Designing a minibinder for the DprA winged helix domain

How does a small protein grip a helix that is partly oily and partly charged? That was the problem posed by this site on a DprA winged helix domain-containing protein, where alanine, glycine, isoleucine and methionine lay among several glutamates and an arginine. Covering nonpolar surface is generally favorable, but taking water away from the charges beside it has a cost.

Target sequence: MDTTDYMILKAIADLRLASPRADQIATHVRLDAEELEARLGILEMEGYIRTRSGEDIPGVTLPGGIFAASITDRGRKALSGNRWQ

Starting minibinder, 93 residues: NSVSPEEAVKIVIEEAIEKMKESGKASKEQLEEYKEIKRKMEEEYSLEEQAKFVKPSHLDMLKRAANAENPKLVLSVLRFLYRLVKKEAAKAQ

The predicted pose of the binder on its target:
Amino acid sequence: MDTTDYMILKAIADLRLASPRADQIATHVRLDAEELEARLGILEMEGYIRTRSGEDIPGVTLPGGIFAASITDRGRKALSGNRWQ
Amino acid sequence: NSVSPEEAVKIVIEEAIEKMKESGKASKEQLEEYKEIKRKMEEEYSLEEQAKFVKPSHLDMLKRAANAENPKLVLSVLRFLYRLVKKEAAKAQ
């Protein structure tokens, strides 16, 4: 996970929504749609997030079909340098 | 004798496409989409231009997608690489 991936993960967590929309994430991290979609796909493949796709929502849905993402427990742990509760 | 940054861009893209072909996980249509993006990048930008903007961390994204044999993710990364070069080359004008 590089710095840009970390910033995406942090944005998803910071937006305080159950499933932040792709346009909200893109605006928060200031990434274009192709980069965001590629990075979201990799983060999901690696277990840090879960994406939602399959709906074409104008102004929201990314070129490959992702329209929202949510952080997993593994993703929340990756944002933390130390585990505490 | 090490691989140049220019050659690294070319090799990583070629190896990702070949891995997806060999995996059997990518459709004929998906393989053609990969090849078309590669062709457009090579037609519109020299390897030097591509390597100026496509960094090792970007190539690592493609390696990760291809190693997972994920055809949609490989396509997403290739589209990102092409758009990155296009955007950055336009800024350099």

All the structures here were predicted, and each verdict on binding was computed from those models rather than measured.

The starting binder met the target with helix 4, carrying M61, R64 and A68, and helix 5, carrying L73, S76, F80 and R83. Each variant was built on and compared with the template, meaning the best design up to that point. Target residues are labelled as such below, and all others belong to the binder.

1. R64L, A68V, S76K and V77W together were predicted to be strongly deleterious. R64 had formed salt bridges with target D5 and E46, which leucine cannot do, and the other mutations added bulk near target A38, I42 and M45. The variant could not be placed reliably on the target, so the cause remained unresolved.

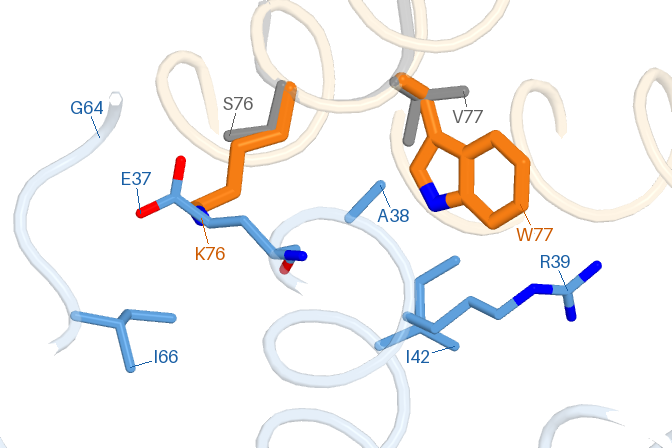
S76K and V77W overlaid on the template's pose near target E37, A38 and I42, with old side chains in gray, new ones in orange and target residues in blue. In every panel, a dashed line is a polar contact in that particular model; the discussion ignores those that don't recur across predictions.

2. Combining M61V, R79H, F80A and R83Y was expected to hurt badly. In the template, M61 lay against target A38, R39 and I42, F80 covered target E34 and E35, and R83 paired with target E34, which R79 only grazed. Shrinking two large nonpolar side chains may have mattered, but no dependable binding geometry emerged to show it.

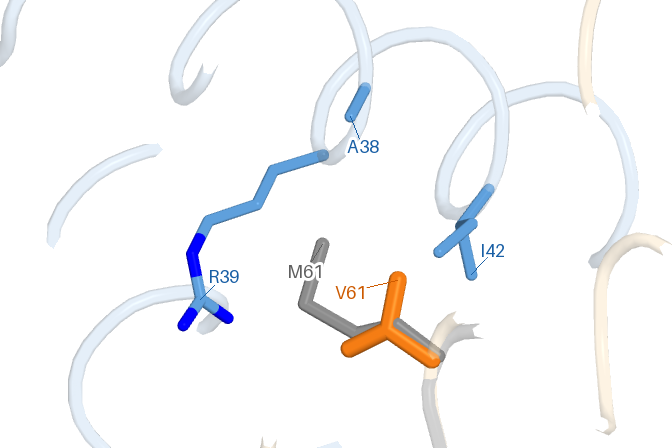
M61V overlaid on the template's pose, beside target A38, R39 and I42.

3. M61D alone was predicted to be highly deleterious. Methionine had spanned target A38, R39 and I42, whereas aspartate reached only the isoleucine. R64 and F80 picked up some contacts, but A68 lost target M45 and F80 lost target E34. A short, charged side chain was probably a poor cover for this largely nonpolar patch.

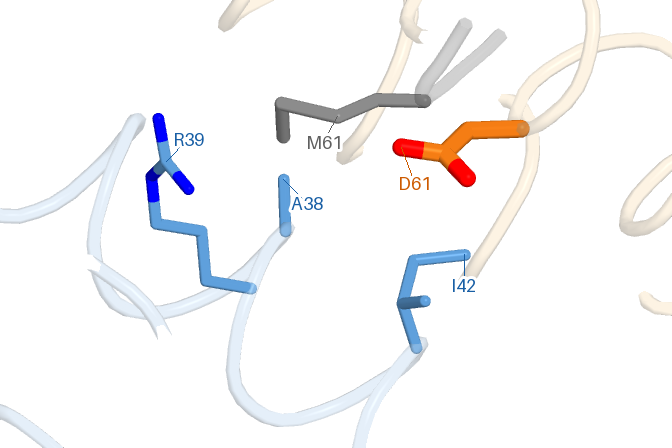
M61D with target A38, R39 and I42.

4. L73F was expected to hurt considerably. Leucine had rested on target G41, I42 and M45, and phenylalanine kept the glycine and methionine but lost the isoleucine. Both side chains are hydrophobic, so the likely trouble was the size and shape of the rigid ring.

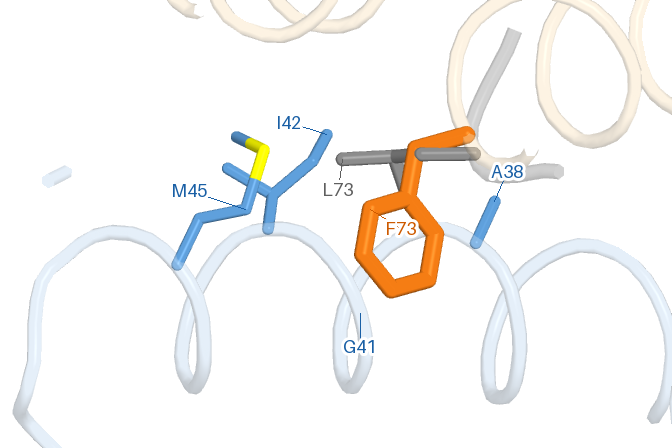
L73F facing target G41, I42 and M45.

5. S57N, in helix 4, was predicted to be beneficial. Serine had hardly reached target D2, while the longer asparagine formed a hydrogen bond with it. An amide is a good donor to a carboxylate, which plausibly explained the gain. This variant became the template.

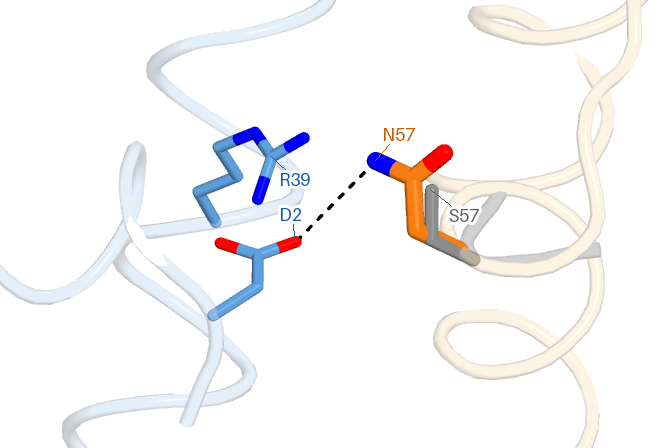
S57N near target D2 and R39.

6. For F80N, the predicted effect was strongly deleterious. Asparagine still touched target E34 and E35, added target A38, and made a hydrogen bond to the backbone of target E35. Those contacts did not explain the loss. Perhaps the broad phenyl ring had covered the glutamates' carbon stems better than a small amide could.

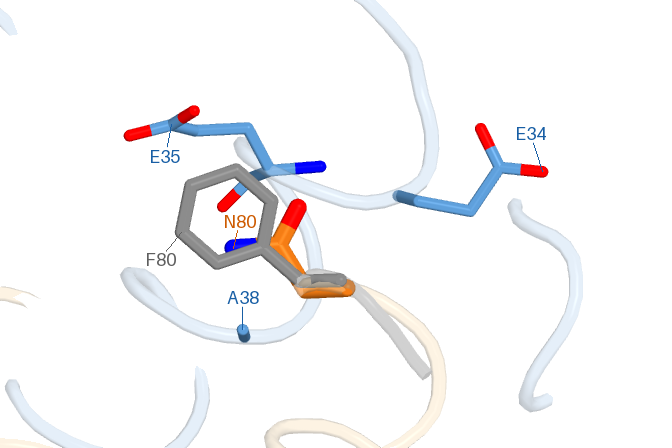
F80N against target E34, E35 and A38.

7. A65L, L73R, F80Y and R83A were jointly expected to hurt a great deal. R73 left the nonpolar patch for a salt bridge with target E44, a hydrogen bond to target T51 and contact with target I66. L65 reached target I42 and Y80 added target A38, while A83 could not pair with target E34. The binder shifted, losing the links from N57, R64 and A68 to target D2, D5 and M45, respectively. The new interactions apparently did not compensate.

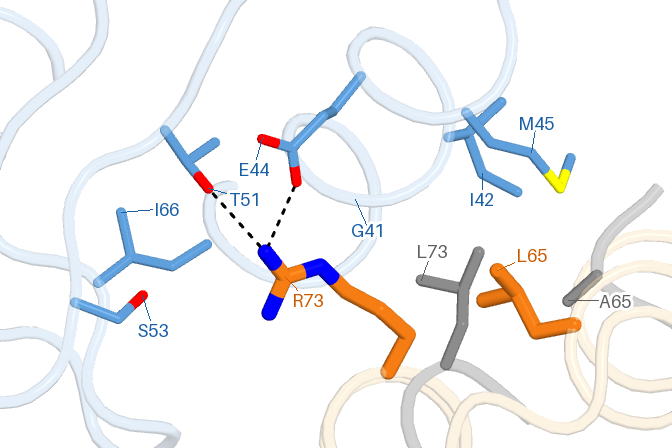
L73R and A65L among target I42, E44, M45, T51 and I66.

8. F80R was predicted to be severely deleterious. Arginine might seem a natural partner for target E34 and E35, on which phenylalanine had rested, yet the variant had no convincing bound arrangement. This suggested that the ring offered something an opposite charge could not replace.

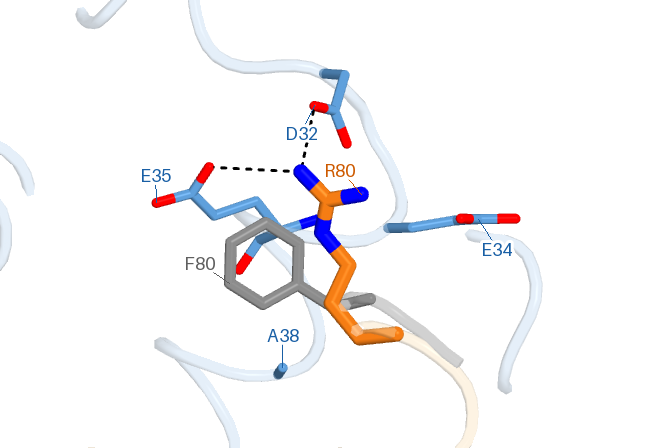
F80R near target D32, E34, E35 and A38.

9. The set N57Y, M61D, L73T and S76R was expected to hurt greatly. It removed the asparagine bonded to target D2, made two side chains on target I42 more polar, and put a long one near target E37 and A38. The new contacts were uncertain. M61D had been damaging alone, though the others may have contributed.

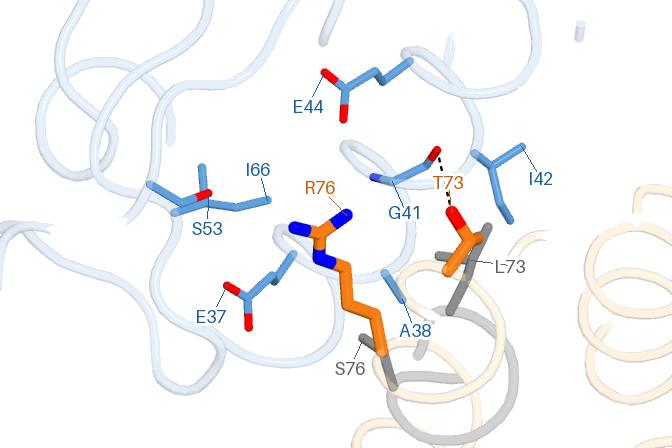
L73T and S76R with target E37, A38, G41 and I42.

10. Together, R64L, L73K, F80L and R83K were predicted to be very deleterious. They removed the charge paired with target D5 and E46, introduced one at the nonpolar patch around target G41, and altered both partners of target E34. With no trustworthy model of the complex, blame could not be divided.

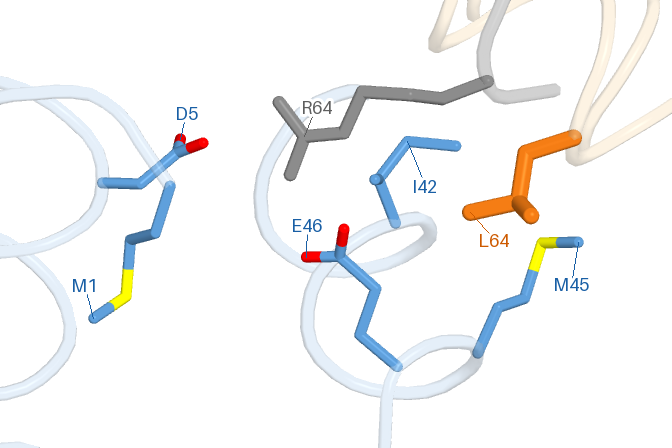
R64L beside target D5, I42, M45 and E46.

11. L73V was expected to help. Valine kept target G41 and I42 while giving up target M45 in this model. Meanwhile the loop residue N70 settled against target M45, and V77 met target I42. Given the result with phenylalanine, a compact side chain here may have let its neighbors approach more closely. The template now carried S57N and L73V.

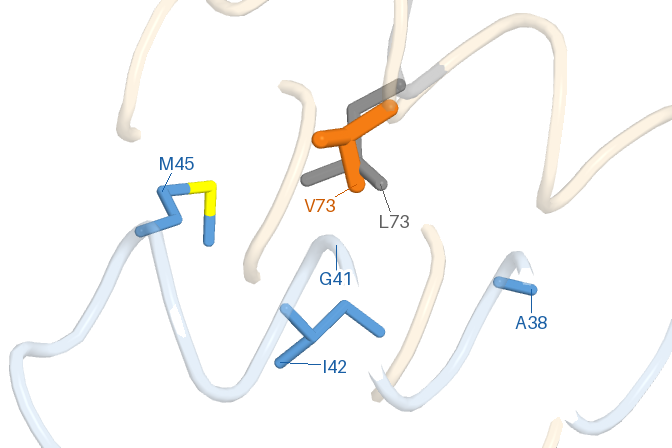
L73V facing target G41, I42 and M45.

12. A variant with R64Y, N70M, S76V and F80Y was predicted to be strongly deleterious. The original residues had contacted target D5 and E46, target M45, target A38, and target E34 and E35, respectively. Losing the charge at position 64 was one possible cause, but the binder's placement was too uncertain to say.

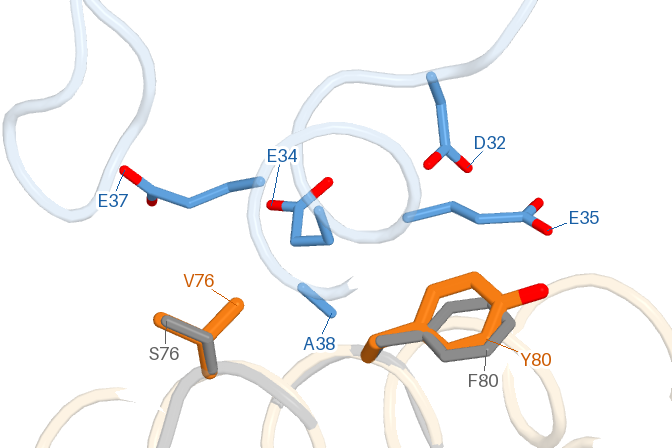
F80Y and S76V overlaid on the template's pose near target E34, E35, E37 and A38.

13. M61D, made on the updated template, was expected to hurt badly again. Aspartate held target I42 but lost target A38 and R39. S76 gained target E37, while R64 lost its salt bridge to target D5. Improvements elsewhere had not made this position tolerant of an acid.

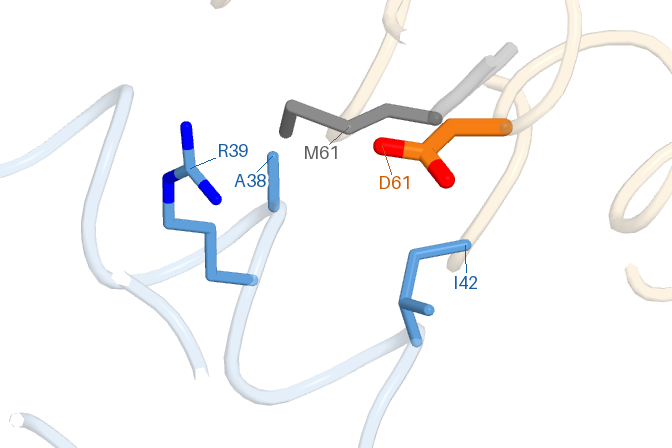
M61D alongside target A38, R39 and I42.

14. A68M was predicted to be neutral. Both alanine and methionine touched target M45, and the longer side chain found no additional partner. There appeared to be room for it but little to gain, so the template kept alanine.

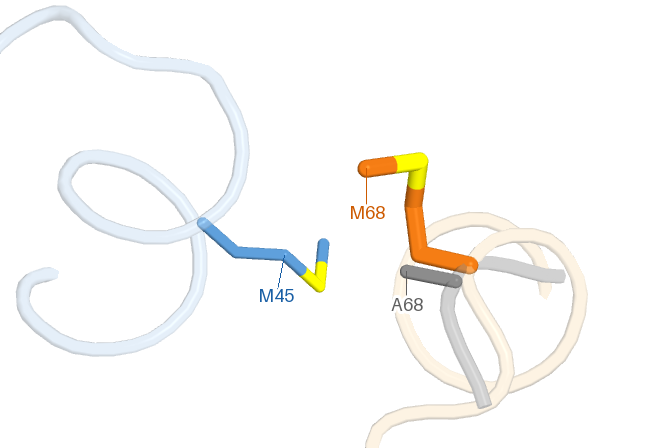
A68M next to target M45.

15. In the loop, N70S was expected to make little difference. Serine preserved the contact with target M45, suggesting that it did not depend on asparagine's amide. The mutation was not carried forward.

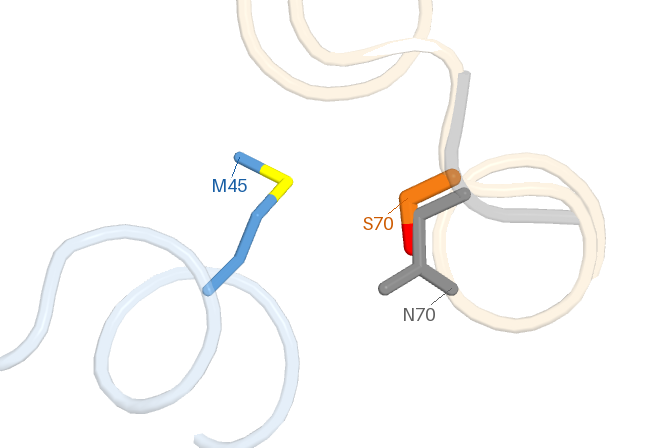
N70S next to target M45.

16. K35L, N57S, R64K and R83A were predicted to be beneficial as a group. K64 kept the salt bridge to target E46, lost the one to target D5, and lay against target I42, a role suited to lysine's carbon stem and charged tip. A83 touched target E34 without the former salt bridge, and V77 lost target I42. N57 had by now only skimmed target D2 and R39, and neither the restored serine nor position 35, in helix 2, made steady contact. No single mutation could be credited, and all four entered the template.

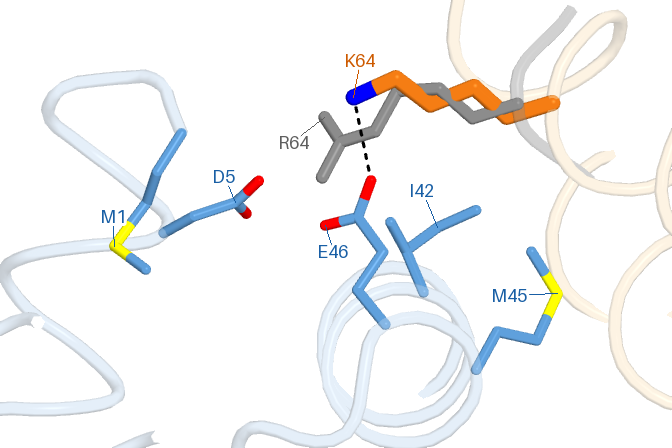
R64K with target D5, I42, M45 and E46.

17. K87R, in helix 5, was expected to hurt. Either residue formed a salt bridge with target D32, but contacts changed elsewhere. S57, K64 and K72 gained interactions with target R39, E46 and I66, while N70, V73 and F80 lost target M45, I42 and A38, respectively. Poorer central packing may have outweighed the gains, and lysine stayed.

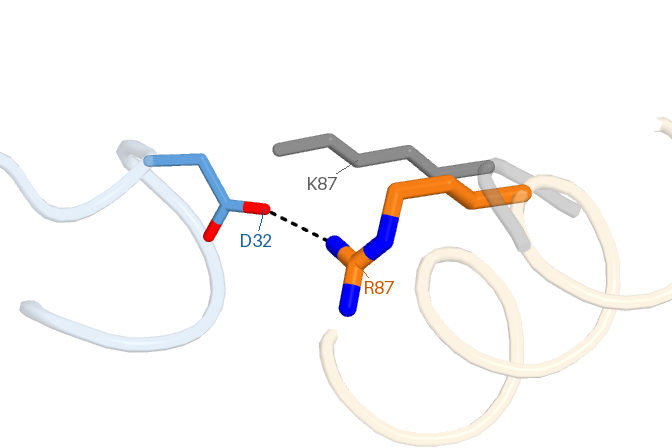
K87R beside target D32.

18. The prediction for F80Y on its own was neutral. Tyrosine retained the contacts with target E34, E35 and A38 and added a hydrogen bond to target E35. Keeping the ring probably preserved what mattered, while the new bond may only have repaid the cost of displacing water. The template retained phenylalanine.

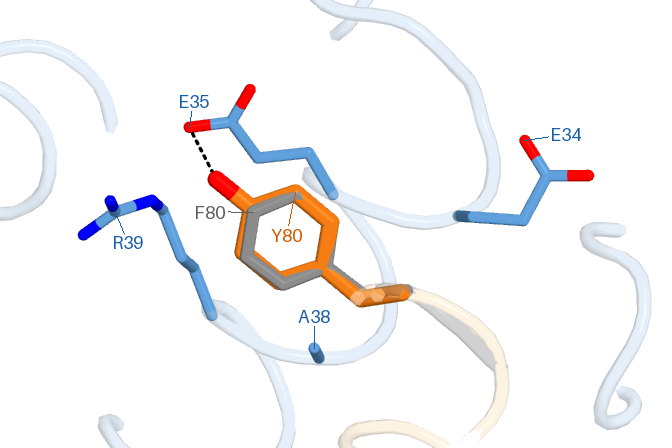
F80Y against target E34, E35 and A38.

19. K72Y, S76T, V77I and F80K were expected to hurt severely in combination. K72 and V77 had only brushed target S53 and A38, respectively, while S76 sat on target E37 and A38. No reliable complex was obtained. Losing the ring over target E34, E35 and A38 fitted the earlier pattern at position 80, although its effect was not isolated here.

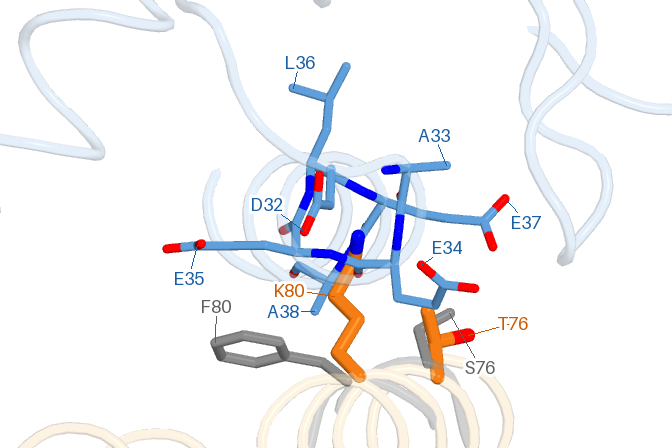
F80K and S76T overlaid on the template's pose near target E34, E35, E37 and A38.

The best design overall was variant 16, which was predicted to bind far better than the start. With position 57 back to serine, it differed by K35L, R64K, L73V and R83A.

Final sequence: NSVSPEEAVKIVIEEAIEKMKESGKASKEQLEEYLEIKRKMEEEYSLEEQAKFVKPSHLDMLKKAANAENPKVVLSVLRFLYALVKKEAAKAQ

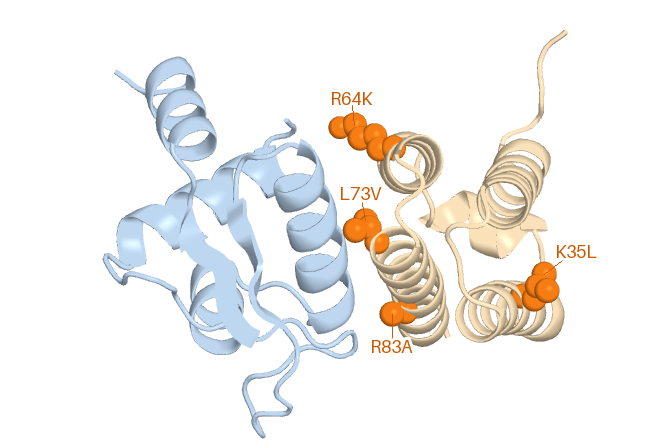
The final complex, with the target in pale blue, the binder in pale orange and side chains that differ from the start as orange spheres.

For this target, the predictions favored a nonpolar center with positive charges at its edges. Methionine at binder position 61 covered target A38, R39 and I42, a compact valine at 73 met target G41, I42 and M45 in the final model, and phenylalanine or tyrosine at 80 lay over target E34, E35 and A38. Lysines at 64 and 87 paired with target E46 and D32. Positions 68 and 70 tolerated the single changes tried, while small residues at 76 and 83 completed the interface, though neither position was tested alone.

The predictions disfavored aspartate at 61, a bulky ring at 73, asparagine or arginine at 80 and, less sharply, arginine at 87. An extra hydrogen bond or a seemingly complementary charge was not expected to make up for losing a well-fitted nonpolar side chain.